Reshaping a nanobody against an EthD domain-containing protein

The starting design is a nanobody (VHH) that sits across a helix, a loop and a strand of its target, an EthD domain-containing protein from Actinomycetes. Nothing here was made or tested; all structures and binding effects are predictions.

Target: MARTIMMVFTNPRSAEQEAEYNAWYNQVHLKELLDVPGVVAATRYRVAEGAGTTEPSHRYVALYEVEGEPAAVFGALATRTADMSMSPALDTEGAQVVFWEAIDGGSLSR

Starting design: QVQLQESGGGLVQAGGSLRLSCAASGNVPIGSIMGWYRQAPGKEREFVAAIQRTGNAMYADSVKGRFTISRDNAKNTVYLQMNSLKPEDTAVYYCASILRGYWGQGTQVTVSS

Folding the sequences together gives this model.
Amino acid sequence: MARTIMMVFTNPRSAEQEAEYNAWYNQVHLKELLDVPGVVAATRYRVAEGAGTTEPSHRYVALYEVEGEPAAVFGALATRTADMSMSPALDTEGAQVVFWEAIDGGSLSR
Amino acid sequence: QVQLQESGGGLVQAGGSLRLSCAASGNVPIGSIMGWYRQAPGKEREFVAAIQRTGNAMYADSVKGRFTISRDNAKNTVYLQMNSLKPEDTAVYYCASILRGYWGQGTQVTVSS
């Protein structure tokens, strides 16, 4: 895992568009994000159904491993996405982005 | 078709200040992630600042500490406060709704020495 990750929390615009949203995200959007300087890996997650845990405000998160300064990576990402048409199935008004940095001593492996 | 409209550009002496505003036409909500970009003659458009709906902001190194991006969600308006302006800040400034791909027409900022 890189020392910095960027988590992008999103929802489909509607239940009817959820399949379209996931298809676009997996087949188009992740590849576009990997072409942004500093983005080196991408993995998507959804809320696990039936787990009995607290439901978050977003049902999907994309986790990106990034290299470089968060502001520089975000600027490159923002420039690229601002020049493209995004899927109409994406809820653009609810999207949230968070950068996370590794804590020294906060990683163990087996 | 949604258009973003910038205002507040103009001529200012070095060391001066300007405040840019950006609003969507027709009272359409602005996006969750809004940004300002600029383009000087003969140069590529460059990122200046971005702000999320939550108020969290991010800045290019060249403007950090001098520029402040803010938003008023009730007014669907984004602002760029530009202080300590330098001649190299001279450019056309564009507002963008980053995830929606909408751009404004731009407003000229000219900083004289």
């Amino acid at each position: 895992m890189a020392r910095t990750i960027m988590m992008v929390f999103t929802n489909p615009r509607s239940a009817e568009q959820e399949a379209e949203y996931n298809a676009w995200y997996n087949q188009v959007h992740l590849k576009e994000l990997l072409d942004v300087p500093g983005v080196v890996a991408a993995t998507r997650y959804r809320v696990a159904e039936g787990a009995g845990t607290t439901e978050p405000s977003h049902r999907y998160v994309a986790l990106y491993e990034v290299e470089g300064e968060p502001a520089a990576v975000f600027g490159a990402l923002a420039t690229r996405t601002a020049d493209m048409s995004m899927s109409p199935a994406l809820d653009t008004e609810g999207a949230q982005v968070v950068f996370w940095e590794a804590i020294d001593g906060g990683s163990l492996s087996r | 078709q949604v258009q973003l409209q910038e205002s507040g550009g103009g001529l200012v002496q070095a060391g001066g200040s300007l405040r840019l505003s950006c609003a969507a036409s027709g009272n359409v909500p602005i996006g969750s992630i809004m940004g300002w970009y600029r383009q000087a003659p003969g140069k590529e458009r460059e990122f200046v600042a971005a702000i999320q709906r939550t108020g969290n902001a991010m800045y290019a190194d060249s403007v950090k500490g001098r520029f402040t991006i803010s938003r008023d969600n009730a007014k669907n308006t984004v602002y760029l406060q530009m202080n300590s302006l330098k001649p190299e800040d001279t450019a056309v400034y564009y507002c963008a709704s980053i995830l929606r791909g909408y751009w404004g027409q731009g407003t000229q900022v000219t900083v004289s020495s």

Numbering runs sequentially along each chain, not by an antibody scheme. The binder's framework residues Y37, F47 and W103 lie along the target helix around F74 to A82. In CDR2, binder A50 and M58 meet target F74, and Q52 hydrogen-bonds to the backbone of target V97. Binder S32, R53 and R100 gather around the target loop from T92 to A95.

Each variant is built on, and compared with, the working design, meaning the best so far. Residues belong to the binder unless marked as the target's.

1. Problem: Could P29->V, S32->L and L99->F weaken the interaction? Solution: Yes, they are predicted to weaken it greatly. In CDR1, leucine cannot make the hydrogen bonds that the S32 hydroxyl offers to the backbone of target T92 and A95, a plausible cost. In CDR3, F99 leaves target T92 for target L77 and V97. The starting design stays.

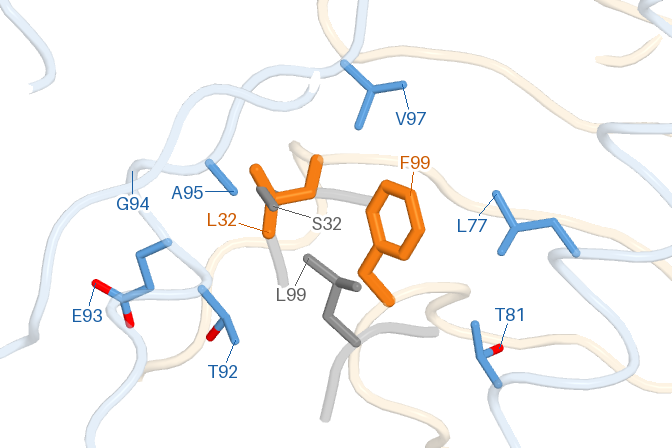
S32->L and L99->F near target L77, T92, A95 and V97, with old side chains gray, new ones orange and target residues blue. In every panel, a dashed line is a polar contact in that particular model; the text goes by what most predictions agree on, which may be fewer bonds.

2. Problem: Should we worry that V28->I, M58->F and G101->Q might wreck binding? Solution: No, predicted binding improves greatly. Glycine only grazes the target helix, whereas Q101 in CDR3 hydrogen-bonds to the backbone of target T81, A82 and M84 and rests against target M86. F58 gives up target P70 and A71 but sets an aromatic ring against target F74 and F99. I28 makes no lasting contact. Either interface swap could contribute, and all three carry forward.

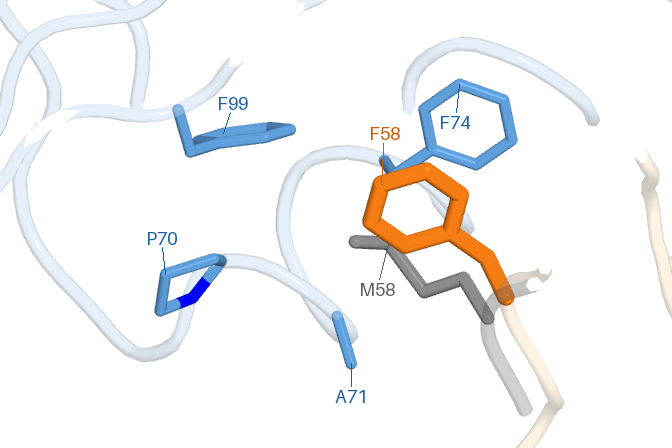
M58->F beside target P70, A71, F74 and F99.

3. Problem: After P29->K, I33->F and F58->W, how well does the binder bind? Solution: About as well as before, by prediction. W58 keeps the same aromatic partners, and F33 in CDR1 settles against target F74 and A95 to V97. However, K29 drifts from target E93, and S32 loses part of its hold on the target loop. Gains and losses may cancel, and the working design stays.

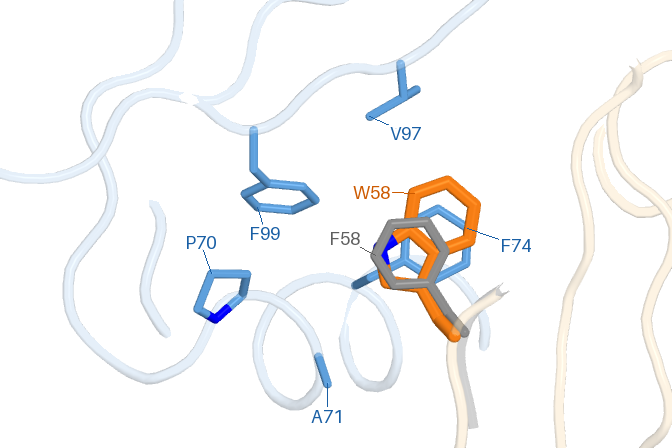
F58->W beside target F74, V97 and F99.

4. Problem: How do P29->K, A50->Q, Y59->W and R100->H rate as a modification? Solution: They are predicted to be very harmful. H100 in CDR3 still bonds to target T92, but the salt bridge to target E93 goes unreplaced. Q50 puts a larger, polar group against target F74, which may suit that greasy spot poorly. Q101 and W103 also loosen from target A82. The swaps are dropped.

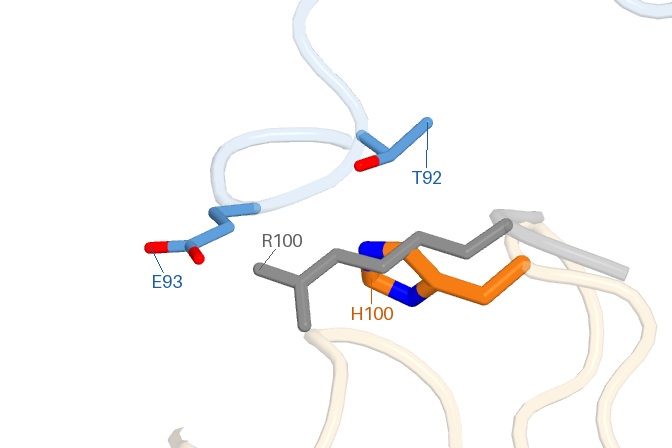
R100->H beside target T92 and E93.

5. Problem: Could I30->L, I98->W and R100->E weaken the interaction? Solution: Yes, a large loss is predicted. W98 in CDR3 extends beyond target T81 to target F74, L77 and A78, so broader contact is no guarantee of success. E100 replaces a salt bridge with a negative charge that may be unwelcome near target E93. None is kept.

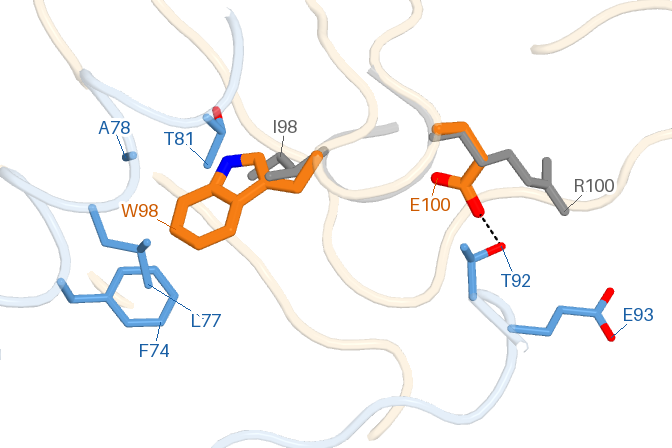
I98->W and R100->E among target F74, L77, T81, T92 and E93.

6. Problem: Might P29->T, R53->F and R100->H wreck binding? Solution: Yes, binding is predicted to worsen sharply. F53 cannot supply the arginine's hydrogen bond to the backbone of target E93, and H100 moves from target T92 and E93 to target A95. The binder settles differently, and S32 lets go of target T92. Losing these polar anchors together probably matters. The working design stays.

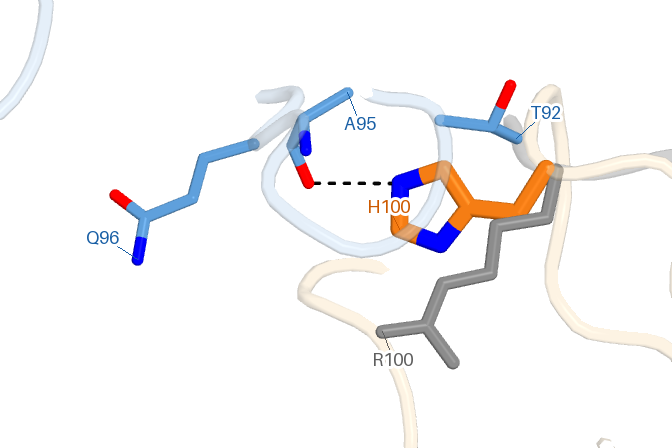
R100->H near target T92, A95 and Q96, with the earlier binder laid onto the variant.

7. Problem: After A50->I, Y59->S, I98->S and R100->G, how well does the binder bind? Solution: Far less well, by prediction. No reliable binding arrangement emerges, so new contacts cannot be read. Isoleucine may crowd target F74, while the smaller CDR3 residues remove side chains that met target T81, T92 and E93. The swaps are dropped.

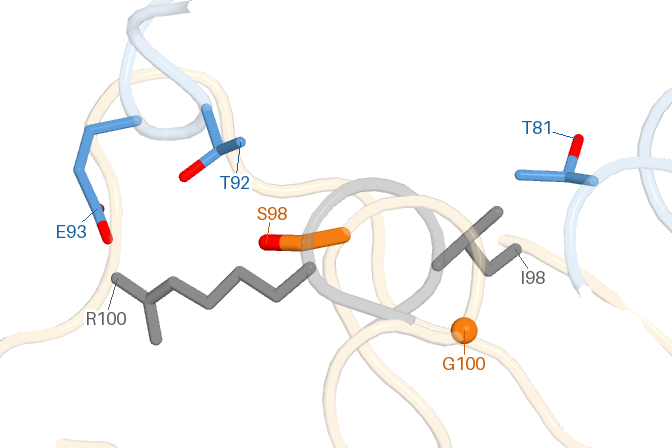
R100->G and I98->S near target T81, T92 and E93, with the variant laid onto the earlier design.

8. Problem: How do P29->T, R53->K, T54->D and N56->S rate? Solution: They are predicted to be beneficial. T29 in CDR1 hydrogen-bonds to target E93, where proline could only lean, and K53 preserves the bond to that residue's backbone. D54 only brushes target Q96, and S56 stays clear. The new bond may help, though T29 does not form it in variant 6. All four swaps carry forward.

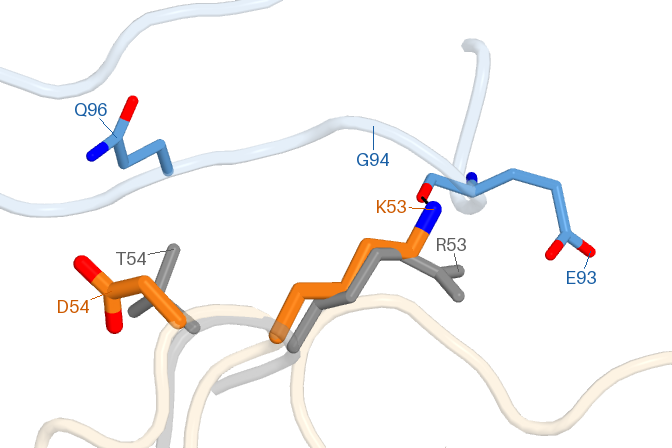
R53->K and T54->D beside target E93, G94 and Q96.

9. Problem: Could S32->G, I33->Y, Q52->R and L99->M weaken the interaction? Solution: Yes, severely, according to the prediction, and the binder has no dependable placement. Glycine removes the hydroxyl that holds the target loop, and arginine may be too long to repeat Q52's bond to the backbone of target V97. The causes cannot be separated, and none of the swaps is kept.

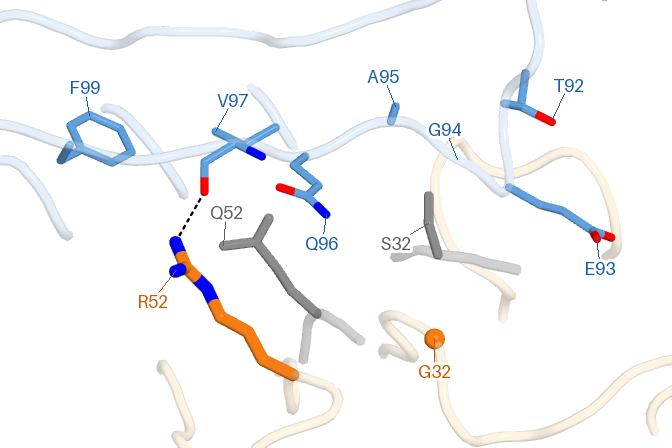
S32->G and Q52->R along target T92 to V97.

10. Problem: Is there reason to fear I30->Y, S32->Y and A50->M? Solution: Yes, predicted binding is much worse, and the complex cannot be modelled with confidence. S32 fits closely against the target loop and A50 against target F74, so bulky replacements may lack room. The working design stays.

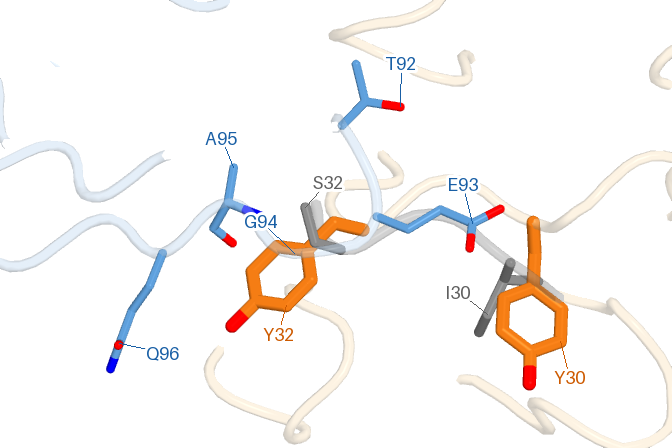
S32->Y and I30->Y beside target T92 to Q96.

11. Problem: After I30->H, F58->Y and R100->L, how well does the binder bind? Solution: Much less well, the prediction suggests. Leucine can neither hydrogen-bond to target T92 nor pair with target E93. Y58 keeps target F74 but trades target F99 for target P70. The binder repositions, losing the bonds from T29 to target E93 and from S32 to target T92, which plausibly explains the decline. The swaps are dropped.

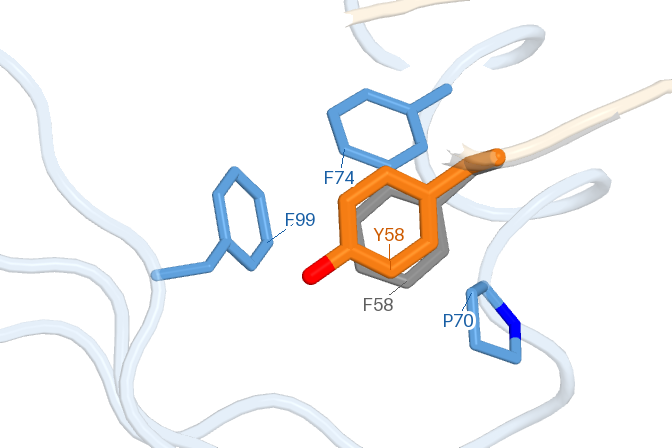
F58->Y near target P70, F74 and F99, with the earlier binder laid onto the variant.

12. Problem: How do T29->N, G31->L and S32->E rate? Solution: They are predicted to be roughly neutral. E32 gives up serine's backbone bonds but still hydrogen-bonds to target T92, despite lying near the like charge of target E93. N29 and K53 lose their bonds to target E93, while D54 gains one to target Q96. The contacts do not fully explain this tolerance. The working design stays.

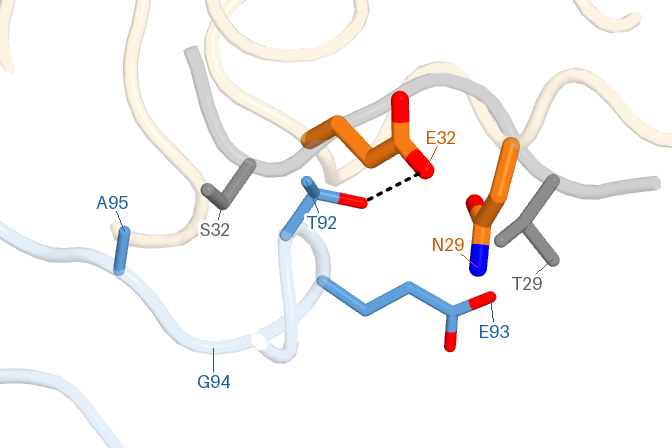
S32->E and T29->N beside target T92 to A95.

13. Problem: Could M34->A, A57->T and R100->N weaken the interaction? Solution: Unlikely; they are predicted to strengthen it. N100 keeps the hydrogen bond to target T92. Its predecessor's salt bridge to target E93 disappears, but K53 now forms one, and D54 bonds to target Q96. Arginine thus seems dispensable when both its jobs are covered. A34 and T57 make no lasting contact but could act indirectly. All three carry forward.

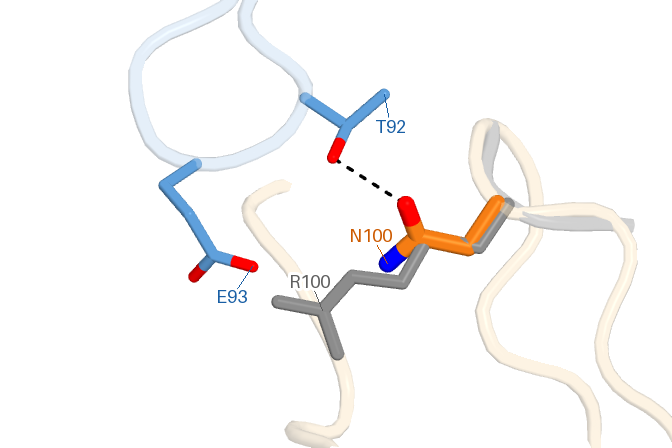
R100->N beside target T92 and E93.

14. Problem: Should K53->R, Y59->F, L99->Q and Q101->Y worry us? Solution: Yes, a steep fall in binding is predicted. R53, F59 and Q99 keep their predecessors' contacts. Y101 lies against target T81 and M86 but loses all of glutamine's hydrogen bonds to the target backbone, making it the leading suspect. D54 also releases target Q96. None is kept.

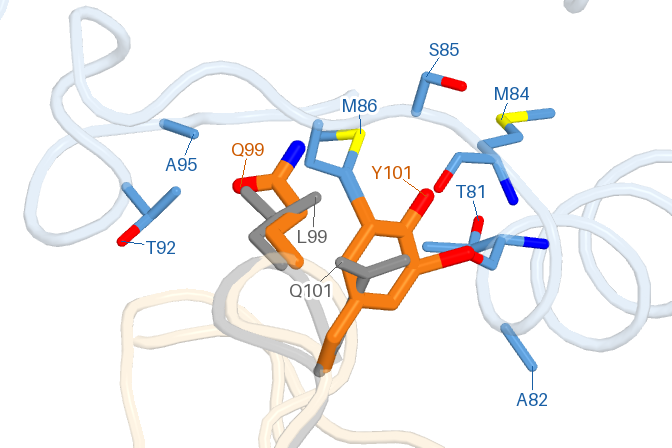
Q101->Y and L99->Q near target T81, A82, M84, M86 and T92.

15. Problem: After S32->L, Q52->F and D54->T, how well does the binder bind? Solution: Far less well, by prediction. L32 again forfeits the loop hydrogen bonds. F52 touches target F74 and V97 but cannot bond to the strand's backbone, T54 leaves target Q96, and K53 loses target E93. Greasy contact seems a poor substitute for this polar network. The working design stays.

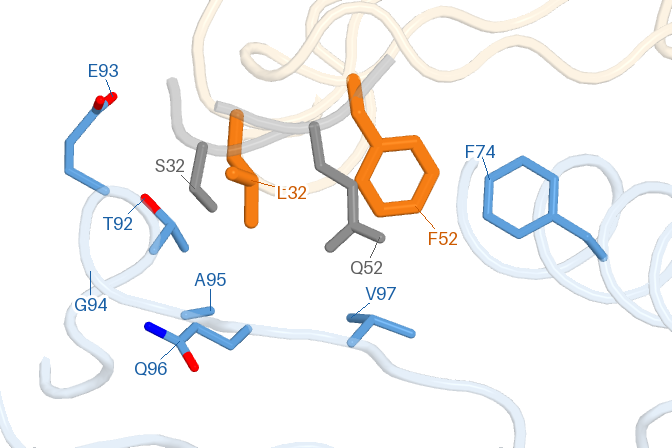
S32->L and Q52->F near target F74, T92, A95 and V97.

16. Problem: How do T29->E, G31->P and Q101->H rate? Solution: They are predicted to be very harmful. H101 still bonds to the backbone of target T81 and A82 but misses target M84. E29 loses the bond to target E93 and may repel it. Rigid P31 may distort CDR1, where S32 loses part of its grip. The swaps are dropped.

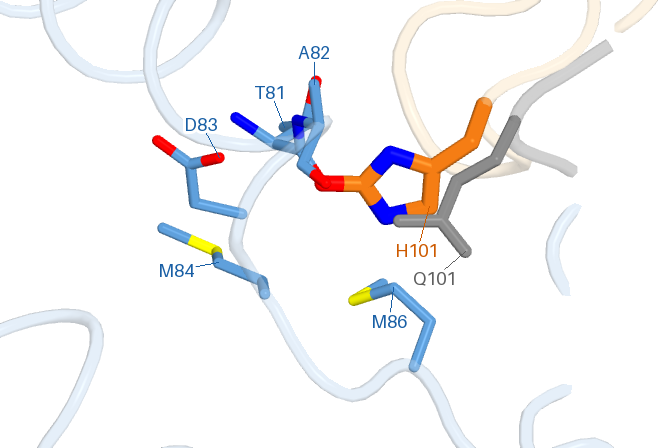
Q101->H beside target T81 to M84 and M86.

The best design overall is variant 13, which combines the swaps of variants 2, 8 and 13. It is predicted to bind far better than the start, with a confidently modelled interface.

Final design: QVQLQESGGGLVQAGGSLRLSCAASGNITIGSIAGWYRQAPGKEREFVAAIQKDGSTFYADSVKGRFTISRDNAKNTVYLQMNSLKPEDTAVYYCASILNQYWGQGTQVTVSS

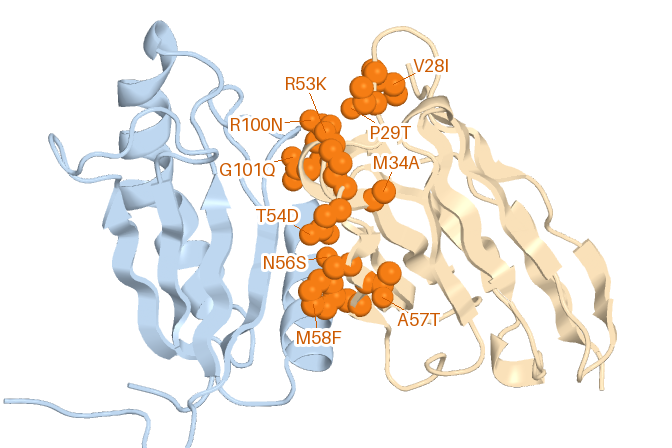
The whole final complex, with the target pale blue, the binder pale orange and side chains that differ from the start as orange spheres.

What does this target want? Swaps always come in groups here, so each preference is an inference. Against target F74 and F99, the predictions favor a small residue at binder position 50 and an aromatic one at 58, phenylalanine or perhaps tryptophan. Y37, F47, I98 and W103 line the target helix, and glutamine at 101 suits the exposed backbone at its end.

Along the target's loop and strand, the predictions favor hydrogen bonding: serine at 32 (glutamate is tolerated in one variant), threonine at 29, glutamine at 52, aspartate at 54 and asparagine at 100, with lysine at 53 pairing with target E93. They argue against enlarging position 50, putting glycine or bulky hydrophobic residues at 32, placing rings at 101, and trading polar anchors for greasy contact.